# Side-chain substitutions in a minibinder for dolichol monophosphate mannose synthase

The target was dolichol monophosphate mannose synthase from Enterobacterales, or possibly a single domain of it. Its binding site was largely helical, with hydrophobic side chains accompanied by several charged ones.

Target sequence: MTSSNLCYTRSDISYCIWLYLCGKQVSCGTSEIGSEFGLSVYQARYYLLQLCRENKVRRLLSGRGRPALWLGVKSPSTLDCIMSVVK

Starting minibinder, 92 residues: QMSRRQMRRALIGAIRQLLEMLRAGEASERLFEALLFALRNGARISGERGRRQLERLAREMRRAIERIRRPREIREASIRIAEAGLRILESQ

Here is the predicted structure of the unmutated complex.
Amino acid sequence: MTSSNLCYTRSDISYCIWLYLCGKQVSCGTSEIGSEFGLSVYQARYYLLQLCRENKVRRLLSGRGRPALWLGVKSPSTLDCIMSVVK
Amino acid sequence: QMSRRQMRRALIGAIRQLLEMLRAGEASERLFEALLFALRNGARISGERGRRQLERLAREMRRAIERIRRPREIREASIRIAEAGLRILESQ
């Protein structure tokens, strides 16, 4: 085991972001996700866009010049994804 | 690679989703096992007090899976255990 900041080899940060968003059930800004996961805004956006391509996150457009909001989308594979993180 | 904070946030999200499934009436062995694994992982990343509390909940969950015959009774126990696990994880 590493230091107090333990790492899990089967954990994918994008899946963990998705789990967080689905559990929260409200939309989040990119900077909030970055803060929660210790990521830069650019890293957080990278994972969020990947999740959008996989239909696990929906990008909510609130208008010109407003920050993007992201909402977790449940899928038929939700339990499989949870198992991949926790097992 | 994930830190304890990152994993704690993911586990809270995971248990919330499991709880939603349980409350909707789902009662599969895989669902119960997912909760058990989530509680064990929560214990591993918690401080001493949180670890003891979450290990106790994990033991309660395992006993429910092993000893209760009716899946709906396991589901009802699982709901209470998941709710308790969330309170512990969210308090950290």

The binder's first helix ran along target residues including C16, Y20, G23 and I82, while its second met L79, D80, M83, V86 and K87. Each mutant was made from the best design so far, called the template. All structures were modeled, and the binding effects estimated from them have not been tested in the laboratory.

## M to V at position 2 and R to Q at position 30

Changing M to V at position 2 and R to Q at position 30 was predicted to be very harmful. In the template, loop residue M2 touched the target's I13 and C16, while R30, in the second helix, lay against target L79 and formed a salt bridge with D80. The mutant could not be placed reliably, and the pairing obscured each substitution's share.

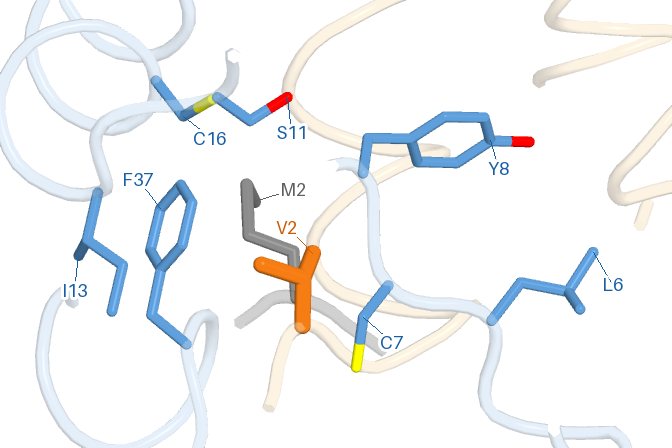
M to V at position 2, overlaid on the template's pose, with the old side chain gray, the new one orange and target residues including Y8, I13 and C16 blue. In every panel, a dashed line is a polar contact in that particular model; a bond that most other predictions lack is treated as absent in the text.

## R to Q at position 30

With R to Q at position 30 alone, predicted affinity was far lower. No dependable binding arrangement emerged, so this substitution sufficed to do serious damage. Glutamine is shorter and neutral, which suggested that the salt bridge to target D80 mattered.

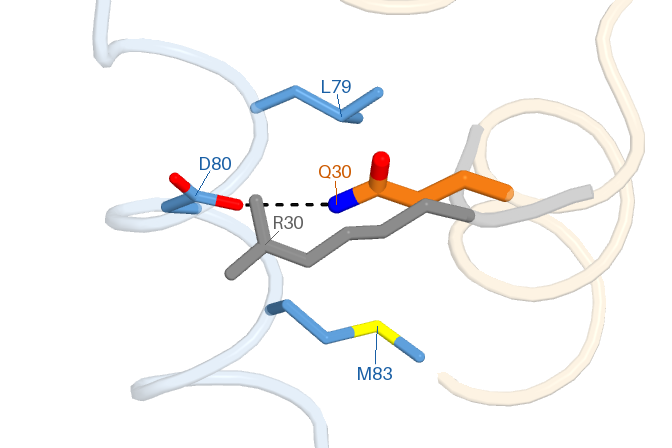
R to Q at position 30, with target L79, D80 and M83.

## R to Y at position 30

The substitution of R to Y at position 30 was also predicted to be strongly harmful, leaving the binder's placement uncertain. An aromatic ring might cover target L79, but tyrosine, like glutamine, offers D80 no positive charge. The template kept its arginine.

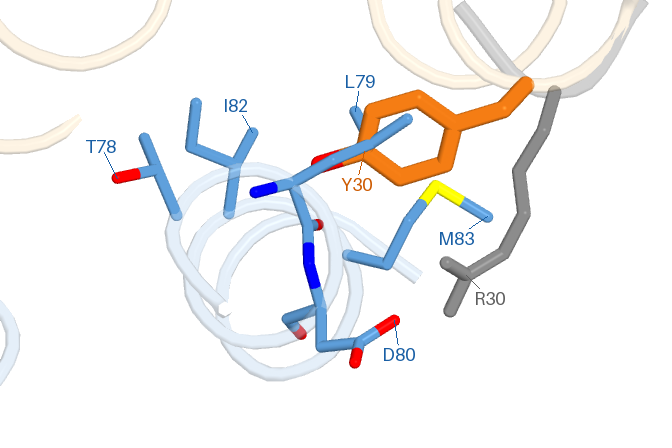
R to Y at position 30, overlaid on the template's pose near target L79, D80 and M83.

## E to R at position 20 and A to F at position 34

Predicted affinity fell sharply for E to R at position 20 combined with A to F at position 34. Binder E20 had hydrogen-bonded to target Q25 and paired with K74, and binder A34 had rested against target M83. Repulsion from the lysine or crowding by the ring could have been responsible, but the mutant gave no trustworthy complex to inspect.

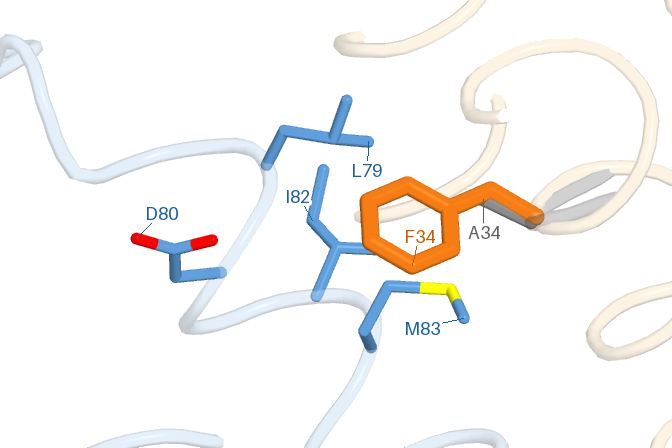
A to F at position 34, overlaid on the template's pose near target L79, I82 and M83.

## Q to I at position 17

Changing Q to I at position 17 was predicted to be very helpful, and this mutant became the template. The first-helix glutamine had touched target C22 and I82. Isoleucine kept these and reached L19, G23, K74 and T78, although binder M21 lost its hold on T78. A branched hydrocarbon probably filled this largely nonpolar recess better than an amide, which is costly to bury.

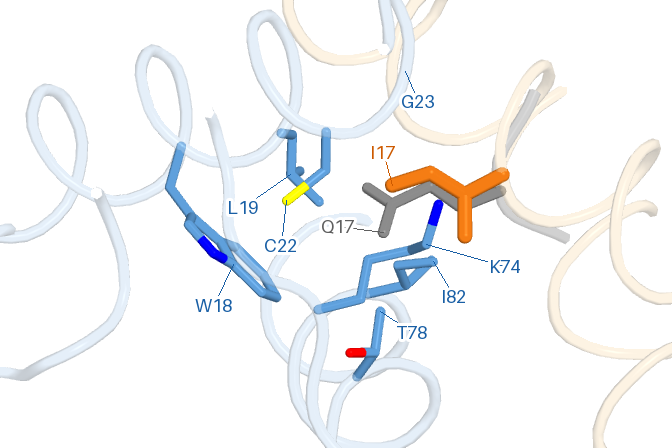
Q to I at position 17, among target L19, C22, G23, K74, T78 and I82.

## A to N at position 34

The mutant with A to N at position 34 had far lower predicted affinity. Asparagine touched target L79 as well as M83, and binder M7 gained target V86. However, binder I17 parted from target I82, binder F37 from K87, and binder N41 lost its hydrogen bond to the V86 backbone. A larger, polar residue may have unsettled the seating of both helices.

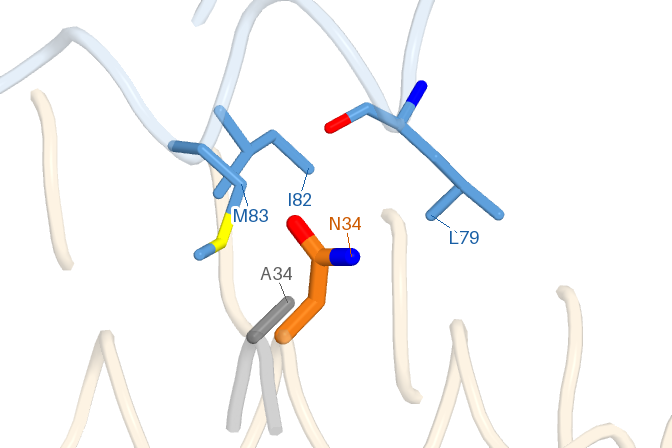
A to N at position 34, with target L79, I82 and M83.

## A to G at position 38

Going from A to G at position 38 was predicted to be harmless but brought no gain, so alanine stayed. Either residue in this second-helix position only grazed target V86, suggesting that the methyl group added little.

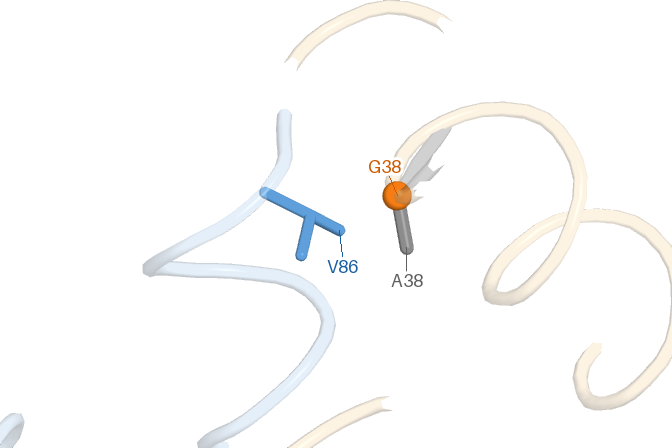
A to G at position 38, beside target V86.

## M to Y at position 21

Predicted affinity was essentially unchanged by M to Y at position 21, which was not retained. In the current template, methionine lay against target L79, whereas tyrosine merely brushed K74, S75 and T78. Close packing at this position appeared dispensable.

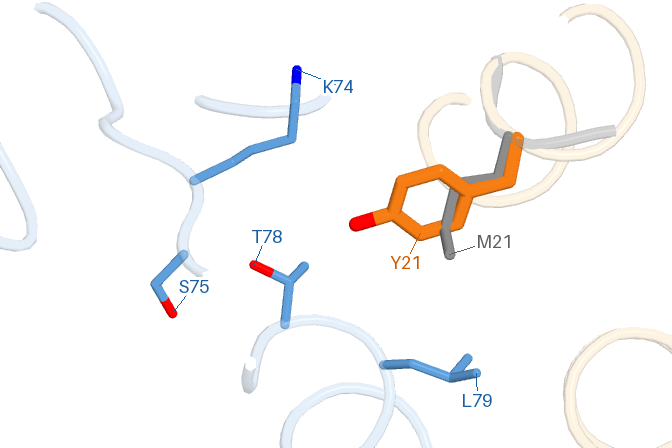
M to Y at position 21, with target K74, S75, T78 and L79.

## A to M at position 14

The change of A to M at position 14 was predicted to be harmful. Alanine had touched target I82, and methionine added L19. Along the same helix, however, binder I17 lost target G23 and T78, and binder L18 lost I82. The long side chain seemed to win its contact at its neighbors' expense.

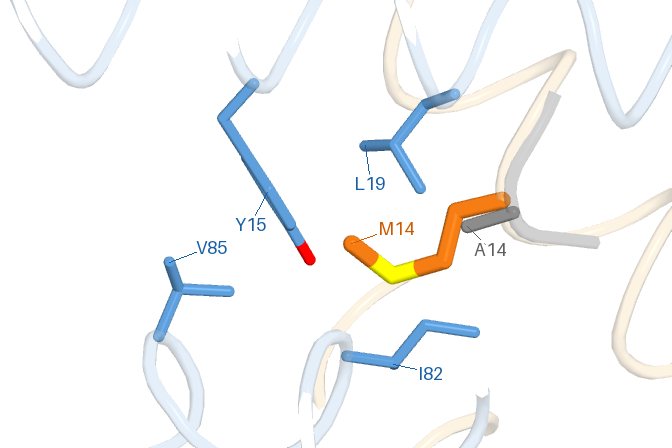
A to M at position 14, with target Y15, L19, I82 and V85.

## I to T at position 17

For I to T at position 17, predicted affinity was lower. Threonine hydrogen-bonded to the backbone of target G23 and still touched K74 and I82, but gave up L19, C22 and T78. Binder A14 also lost target I82. Neither the hydrogen bond nor new packing by binder E20 and A38 appeared to make up for isoleucine's nonpolar bulk.

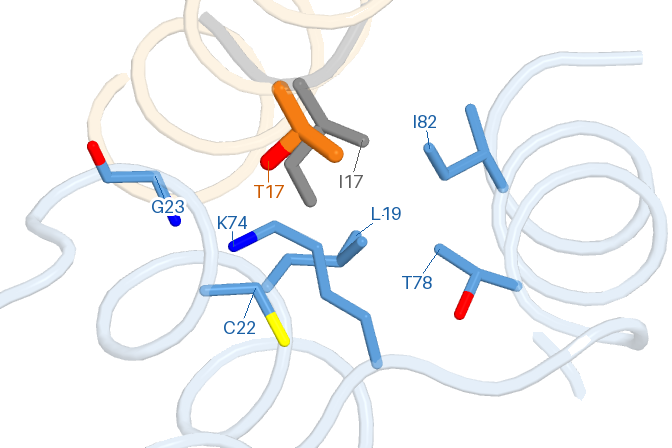
I to T at position 17, with target residues including G23, K74 and I82.

## R to Y at position 16 and L to F at position 18

Together, R to Y at position 16 and L to F at position 18 were predicted to be highly harmful. Tyrosine touched target G23 as arginine had, phenylalanine added target L79 to leucine's I82 contact, and binder I17 lost G23. These modest shifts did not explain so large a decline, and neither substitution was tested alone.

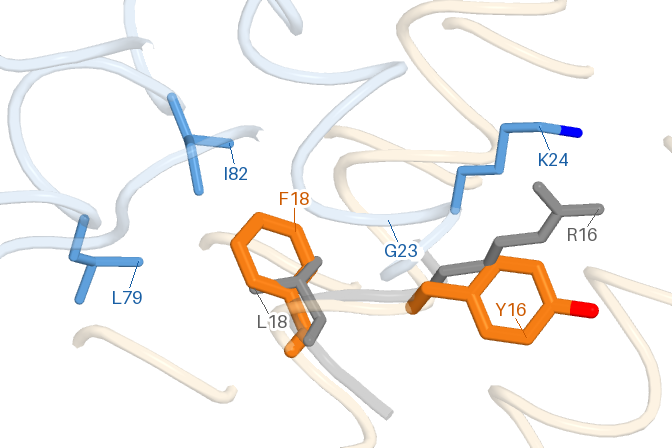
R to Y at position 16 and L to F at position 18, with target G23, K24, L79 and I82.

## R to L at position 9

Predicted affinity was higher with R to L at position 9, which was carried forward. Leucine preserved arginine's packing against target Y20, E36 and F37 but not its salt bridge to E36. Binder R5, a helical turn away, took over that bridge while losing a hydrogen bond to the target's S35 backbone, and binder I17 slipped from target G23. Leucine plausibly suited the aromatic surface while R5 satisfied the charge.

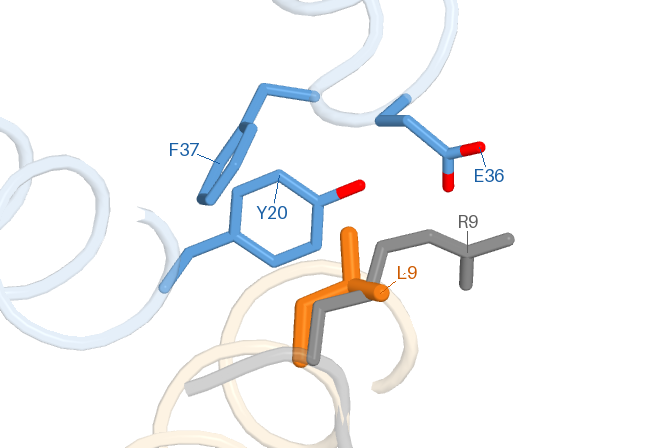
R to L at position 9, with target Y20, E36 and F37.

## M to V at position 2 and A to I at position 14

Combining M to V at position 2 with A to I at position 14 was predicted to be helpful, and both entered the template. Valine kept methionine's contacts with target D12, I13 and C16 and added Y8. Isoleucine extended alanine's contact with target I82 to L19 and V85, without the neighboring losses seen with methionine at position 14. Better hydrophobic packing was a likely cause, but the gain could not be assigned to either substitution.

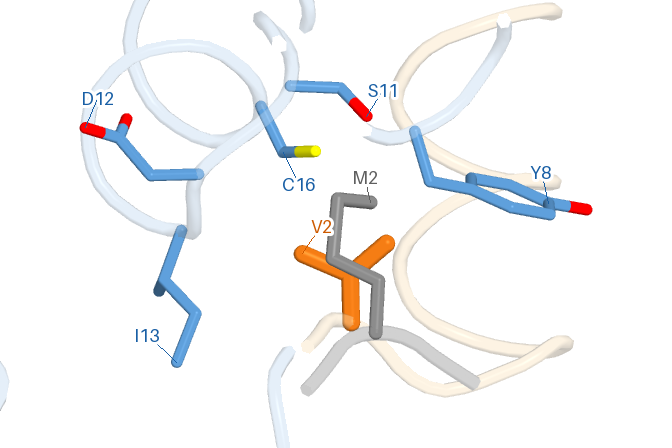
M to V at position 2, with target Y8, S11, D12, I13 and C16.

## I to L at position 14

The substitution of I to L at position 14 lowered predicted affinity. Leucine kept target L19 and I82 but missed V85. Although binder A10 gained target L19, binder I17 lost T78 and I82, and binder F37 lost M83. Since the isomers are equal in size, shape seemed decisive: isoleucine branches next to the backbone, whereas leucine and methionine do not.

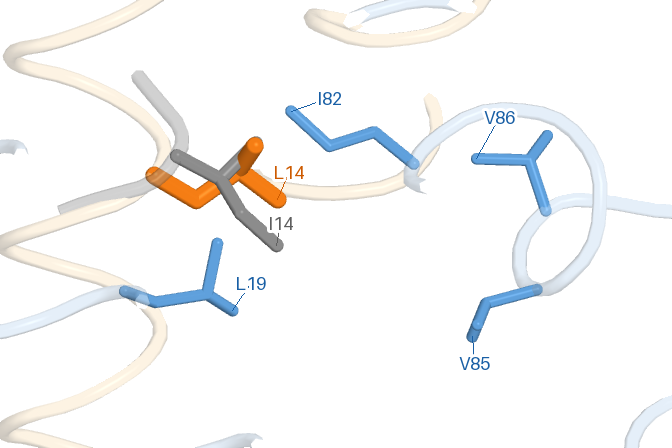
I to L at position 14, with target L19, I82, V85 and V86.

## M to I at position 7

Changing M to I at position 7 was predicted to be neutral and was not adopted. This first-helix position exchanged target Y8 for L6, which binder L11 also reached, while binder V2 lost target C16. The gains and losses may have canceled.

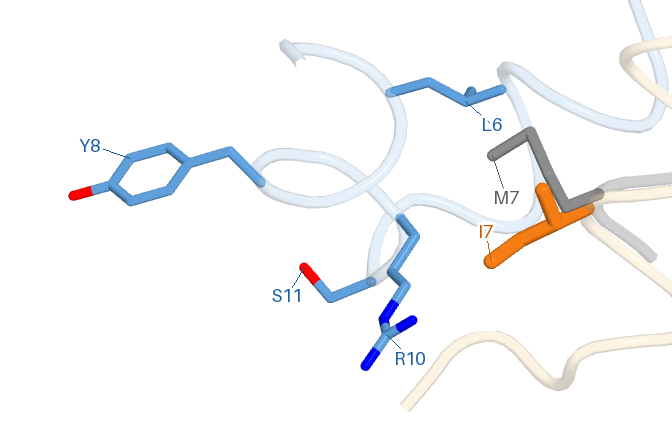
M to I at position 7, with target L6, Y8, R10 and S11.

## F to L at position 37

With F to L at position 37, predicted affinity stayed about level, and the template was unchanged. Leucine retained phenylalanine's contacts with target V86 and K87 but not M83, which binder E33 now touched. An aromatic ring was apparently unnecessary here.

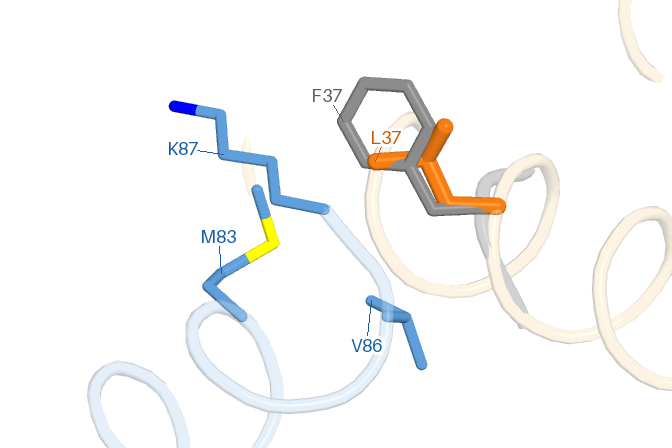
F to L at binder position 37, with target M83, V86 and K87.

## R to Q at position 44

The change of R to Q at position 44 was predicted to be harmless, without being helpful, and was not kept. Neither side chain made lasting contact with the target from this part of the second helix. Binder V2 lost target D12 and binder M7 lost Y8, at no evident cost.

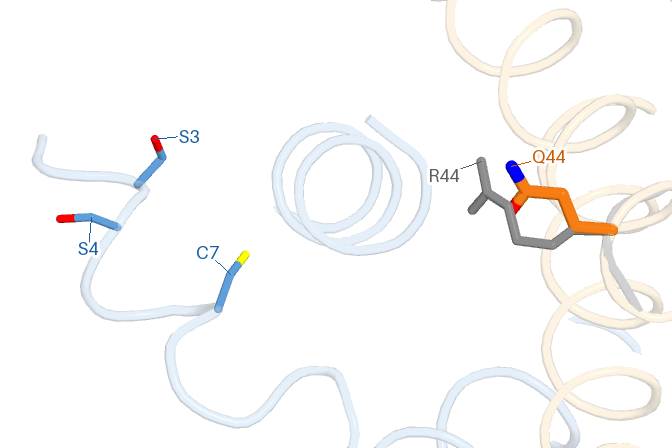
R to Q at position 44, with target S3, S4 and C7.

## The resulting design and the target's preferences

The best design carried M to V at position 2, R to L at position 9, A to I at position 14 and Q to I at position 17. Its interface was modeled with confidence, and its predicted affinity was far higher than that of the starting binder.

Final sequence: QVSRRQMRLALIGIIRILLEMLRAGEASERLFEALLFALRNGARISGERGRRQLERLAREMRRAIERIRRPREIREASIRIAEAGLRILESQ

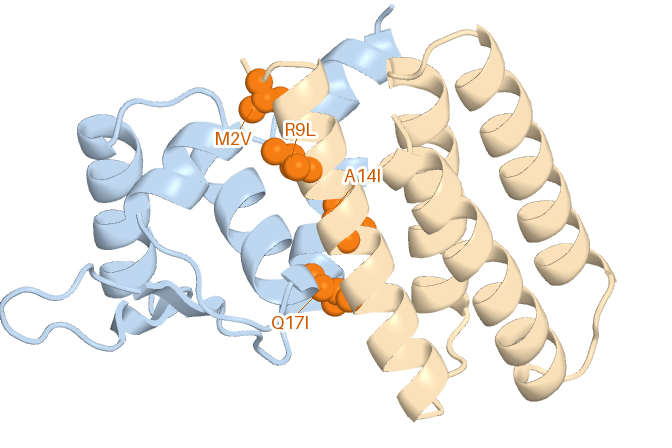
The whole final complex, with the target pale blue, the binder pale orange and the side chains that differ from the start as orange spheres.

On the binder's first helix, the predictions favored well-fitted aliphatic side chains. Isoleucine at position 17, against target C22, T78 and I82, gave the largest gain. Isoleucine also suited position 14, facing target L19, I82 and V85, although it arrived together with valine at position 2. Leucine at position 9 covered target Y20 and F37, with binder R5 pairing with E36. Binder E20 kept its polar contacts with target Q25 and K74, but was never varied alone.

On the second helix, the predictions favored arginine at position 30, opposite target D80, and the small alanine at position 34, against M83. Binder positions 7, 21, 37, 38 and 44 each tolerated the one alternative tried. The models argued against removing the charge at position 30, placing a polar residue at 17, using methionine or leucine at 14, enlarging 34, or introducing aromatic rings at 16 and 18 together. An added contact was a poor guide to predicted affinity when it came at the expense of the packing around target I82.